Q: An arginine on one of the target's helices meets the antibody's heavy-chain CDR-H3 with both side chain and backbone. The target is a helix-turn-helix type 11 domain-containing protein from Comamonadaceae.

Target sequence: MTFVRPPEKTPEKTLEKTPEKTPNLIITLLRAAPDATISELAQKLGKSDSAIERAIRKLRAEGKLTRIGPAKGGRWQVMG

Starting antibody Fv: VH: EVQLVESGGGLVQPGGSLRLSCAASGFDLLFHAMHWVRQAPGKGLEWVASIVTLLDKTSYADSVKGRFTISADTSKNTAYLQMNSLRAEDTAVYYCARLDQGDDHYWGQGTLVTVSS VL: DIQMTQSPSSLSASVGDRVTITCRASQSIDVFVAWYQQKPGKAPKLLIYSNDNLASGVPSRFSGSRSGTDFTLTISSLQPEDFATYYCQQDLYYPYTFGQGTKVEIK

How should these designs be read?

A: Every structure and binding effect here is a prediction, not a measurement. Numbering is sequential along each chain, and each round is compared with the running best, initially the starting design.

Q: What do heavy-chain L55D and light-chain L92E do together?

A: The modelled interaction gets weaker. L55 originally rests against target K44, while L92 lies along target R75 and hydrogen-bonds to it through its backbone. Acids look complementary to both, but the variant cannot be placed reliably, and neither substitution can be singled out.

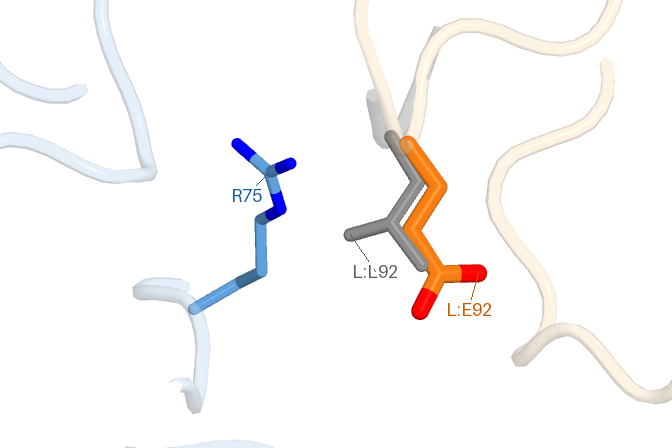
Light-chain L92E near target R75, overlaid on the earlier pose, with the old side chain gray, the new orange and target residues blue. Only one of the repeated predictions is pictured each time, with dashes for its possible hydrogen bonds; the text goes by what most predictions agree on, which may be fewer bonds.

Q: What about heavy-chain D100L?

A: The modelled interface deteriorates. D100 sits against target R31 and A32, whereas leucine leaves the docking uncertain. A small, negative side chain may suit the arginine's surroundings better.

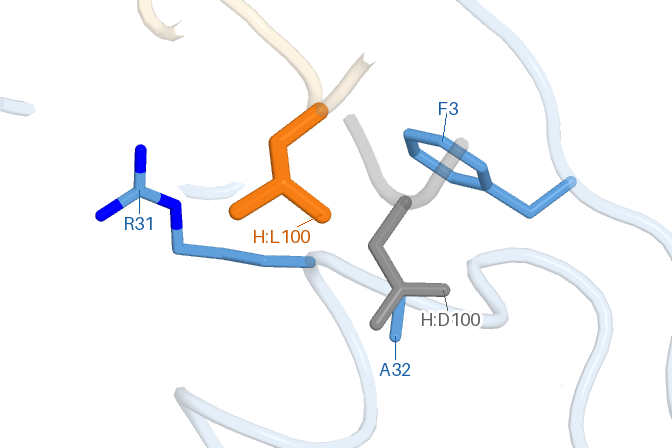
Heavy-chain D100L with target R31 and A32.

Q: And heavy-chain F31L and L54P with light-chain F32E?

A: Together they make the modelled interaction weaker, with no dependable placement. F31 originally covers target L25, L54 meets target L29 and K44, and F32 meets target I68 and Q77. Lost nonpolar surface or proline's backbone constraint could be responsible.

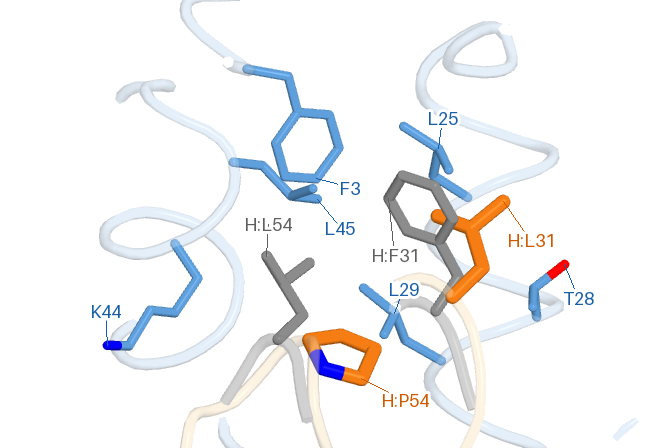
Heavy-chain F31L and L54P, overlaid on the earlier pose, with target L25, L29 and K44.

Q: How does heavy-chain Q101E fare?

A: The modelled interface deteriorates. Q101 hydrogen-bonds to target R31 through its backbone and touches R31 and P34. Glutamate is similar in shape, yet its binding geometry is unresolved; this spot may disfavor negative charge despite the nearby arginine.

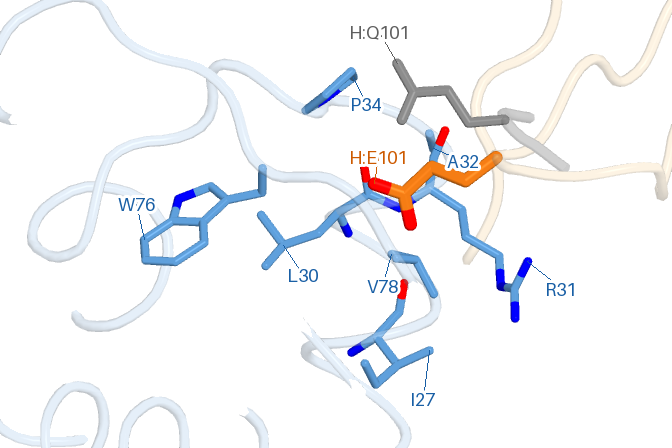
Heavy-chain Q101E, overlaid on the earlier pose, with target R31 and P34.

Q: What comes of light-chain F32Y?

A: A weaker modelled interaction. The phenylalanine lies against target I68 and Q77, and tyrosine adds only a hydroxyl. That group may fit poorly, but without a trustworthy arrangement the contacts cannot say.

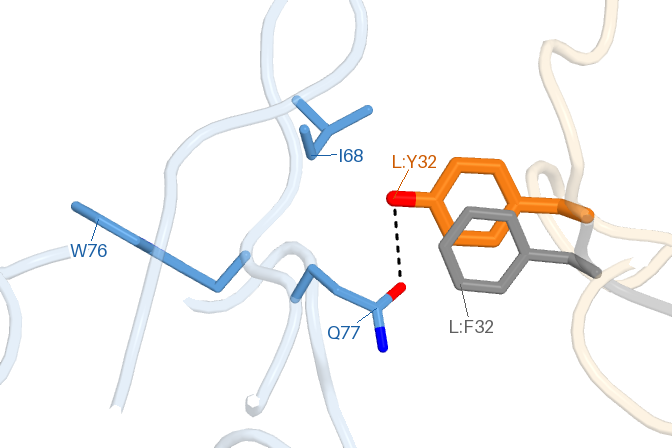
Light-chain F32Y with target I68 and Q77.

Q: What happens with heavy-chain G26F and Q101D plus light-chain D30W?

A: The modelled interface deteriorates, and the docking is uncertain. Beforehand, G26 has no lasting contact, Q101 holds target R31, and D30 touches target I68. Another acid at 101 echoes the glutamate result, though either bulky aromatic could also contribute.

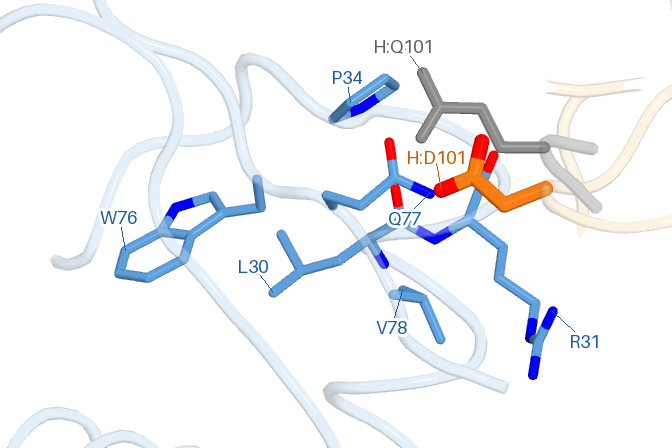
Heavy-chain Q101D, overlaid on the earlier pose, with target R31 and P34.

Q: How about heavy-chain D100Y?

A: The modelled interaction gets weaker. Tyrosine offers no reliable replacement for the aspartate's contacts with target R31 and A32. As with leucine, greater bulk or lost charge could explain it.

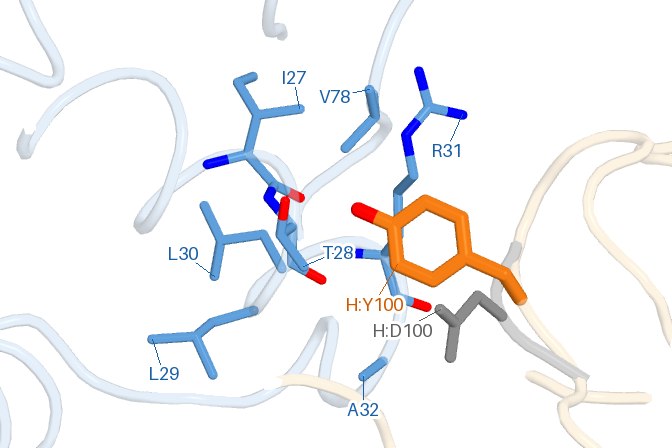
Heavy-chain D100Y, overlaid on the earlier pose, with target R31 and A32.

Q: And heavy-chain H32L?

A: With leucine, the modelled interface deteriorates. H32 only grazes target T28 and A32, so those contacts hardly explain why the variant's placement is uncertain. Its flat, polar ring might help shape the loop.

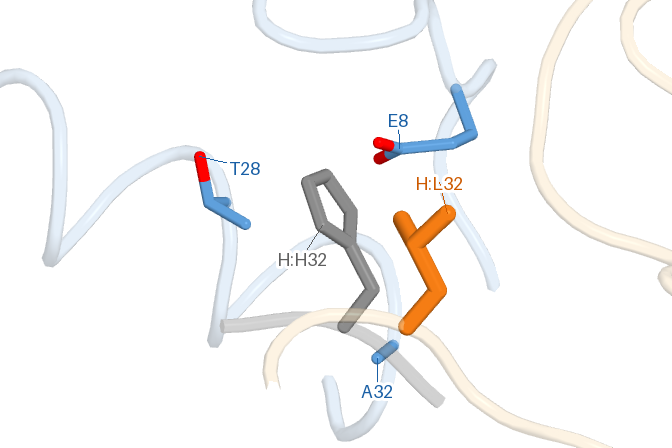
Heavy-chain H32L with target T28 and A32.

Q: What does heavy-chain K57R do?

A: The modelled interaction gets stronger, and this becomes the running best. Arginine keeps lysine's salt bridges to target D35 and E40, and its broad guanidinium may span them better. Nearby, heavy-chain D56 gains a salt bridge to target K44 and L55 reaches target E40, while V52 loses contact with target A33.

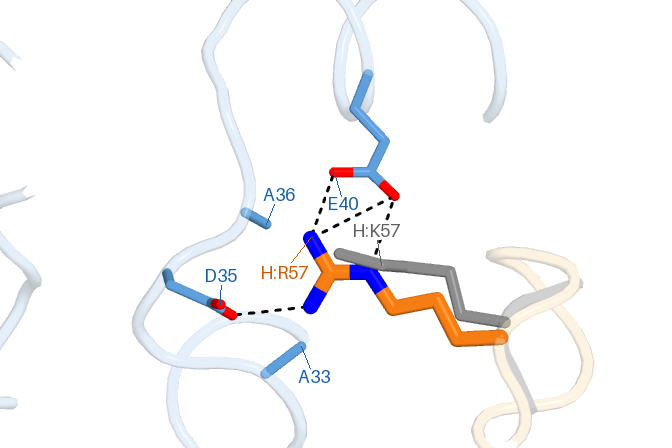
Heavy-chain K57R with target D35 and E40.

Q: On that design, what do heavy-chain F31L and H32L do?

A: The modelled interface deteriorates sharply. The rings rest on target L25 and T28, respectively, while the double-leucine variant has no credible docking. Flat side chains may cover this helix better, though the pair does not isolate F31L.

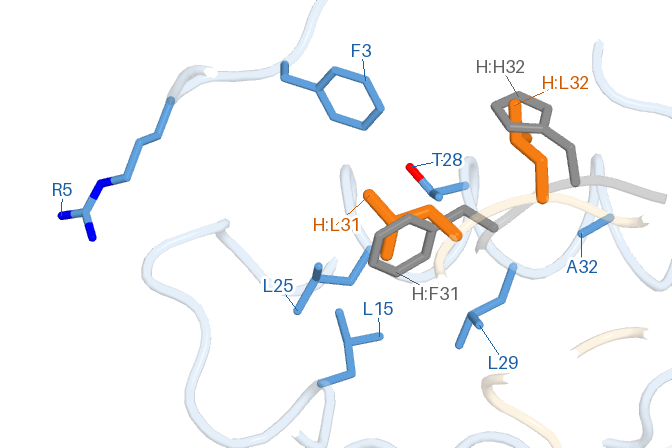
Heavy-chain F31L and H32L with target L25 and T28.

Q: And heavy-chain Q101W?

A: The modelled interaction gets much weaker. In the running best, Q101 pairs backbones with target R31, touches R31 and Q77, and hydrogen-bonds to the backbone of target W76 and V78. Tryptophan leaves the placement unresolved, perhaps because it is too large for this polar niche.

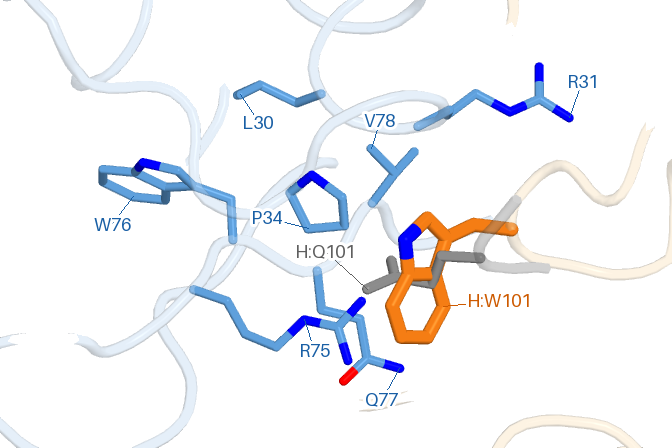
Heavy-chain Q101W with target R31, W76, Q77 and V78.

Q: What follows from heavy-chain L54I?

A: The modelled interface is essentially unchanged, so leucine stays. Both isomers contact target L29 and K44, and heavy-chain F31 now also reaches L29. Either branching pattern appears to fit.

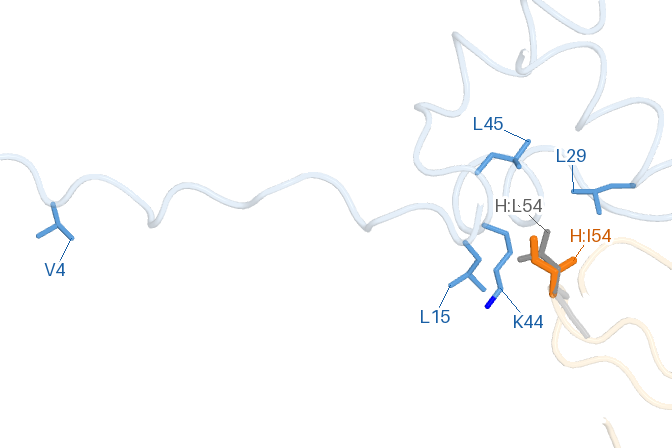
Heavy-chain L54I with target L29 and K44.

Q: How does heavy-chain Q101T compare?

A: The modelled interaction holds about level, and glutamine stays. Threonine keeps the backbone pairing with target R31, trading the bonds to target W76 and V78 for further bonding to R31 and contact with P34. At target R75, light-chain D91 gains a salt bridge while L92 loses its hydrogen bond. A modest, neutral polar residue seems sufficient at 101.

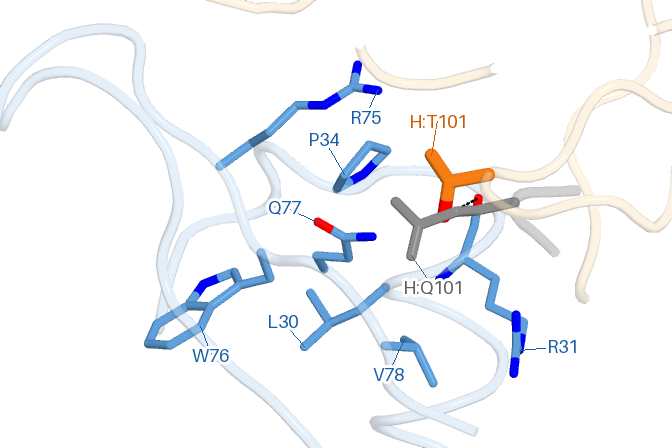
Heavy-chain Q101T with target R31, P34, W76 and V78.

Q: What about heavy-chain F31Y with D103P?

A: The modelled interface improves greatly, giving a new running best. Y31 keeps the ring contact with target L25, and P103 brushes target R31 and G80, where aspartate has no steady contact. Light-chain Y93 gains contact with target R75, while heavy-chain Q101 loses its bond to target W76. These small changes hardly explain the gain; proline may stiffen CDR-H3, but neither substitution is tested alone.

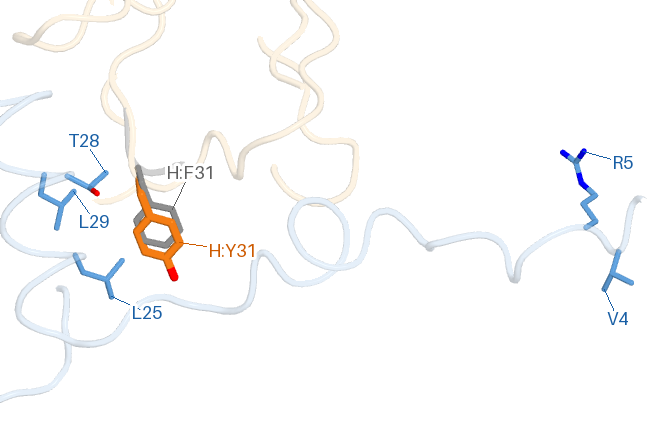
Heavy-chain F31Y with target L25, T28 and L29.

Q: And heavy-chain A33G?

A: Little changes in the modelled interaction, so alanine is retained. Glycine only skims target A32, where alanine sits snugly, but heavy-chain V52 closes in on that residue and may compensate.

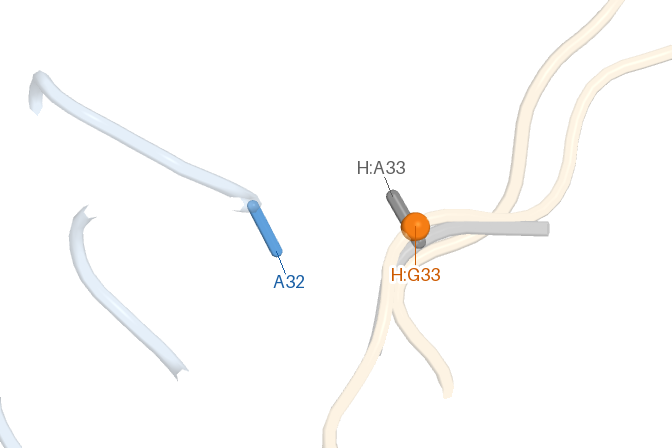
Heavy-chain A33G with target A32.

Q: What do heavy-chain H32Y and V52L do with light-chain L92F?

A: The modelled interaction gets stronger, and all three join the running best. Y32 keeps histidine's contact with target T28. L52 lightly touches target L29, A32 and A33, where valine grazes only A32. F92 preserves the contact and backbone hydrogen bond with target R75, and its ring may suit the guanidinium.

The binder also shifts: light-chain F32 reaches R75, heavy-chain A33 leaves target A32, and heavy-chain Q101 loses a hydrogen bond to target R31 while keeping their backbone pairing. No single substitution can take the credit.

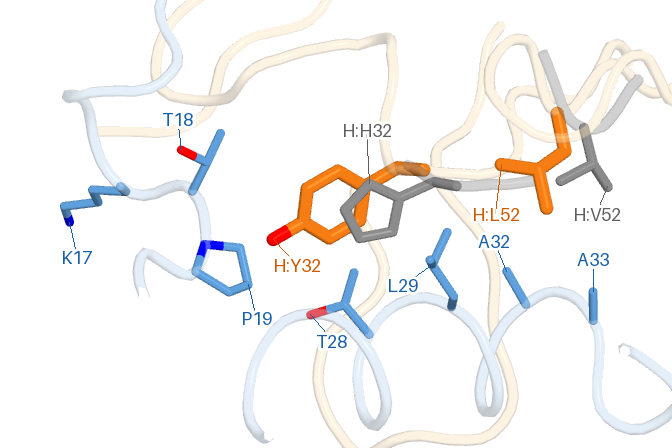
Heavy-chain H32Y and V52L with target T28, L29, A32 and A33.

Q: Which design is best overall?

A: The one combining heavy-chain F31Y, H32Y, V52L, K57R and D103P with light-chain L92F. Its modelled interaction is far stronger than the starting design's, and its interface is confidently predicted.

Final sequence: VH: EVQLVESGGGLVQPGGSLRLSCAASGFDLLYYAMHWVRQAPGKGLEWVASILTLLDRTSYADSVKGRFTISADTSKNTAYLQMNSLRAEDTAVYYCARLDQGPDHYWGQGTLVTVSS VL: DIQMTQSPSSLSASVGDRVTITCRASQSIDVFVAWYQQKPGKAPKLLIYSNDNLASGVPSRFSGSRSGTDFTLTISSLQPEDFATYYCQQDFYYPYTFGQGTKVEIK

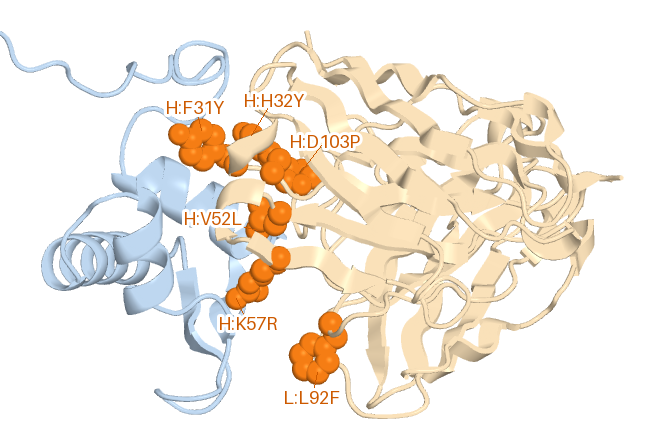
The final complex, target pale blue and binder pale orange, with side chains that differ from the start as orange spheres.

Q: What does this target want from a binder?

A: The predictions favor rings at heavy-chain 31 and 32, over target L25 and T28, and aliphatic side chains at 54 and 55, against target L29, K44 and E40. Complementary charges flank these: heavy-chain R57 bridges target D35 and E40, and D56 pairs with target K44.

At target R31, they favor aspartate at heavy-chain 100 and a neutral polar residue at 101 that preserves the backbone pairing. Light-chain F32, F92 and Y93 surround target R75 with aromatics, although F92, like heavy-chain P103, is supported only in combination.

They disfavor leucine or tyrosine at heavy-chain 100, glutamate or tryptophan at 101, leucine at heavy-chain 32 and tyrosine at light-chain 32. A positive target residue nearby is not reason enough to add an acid.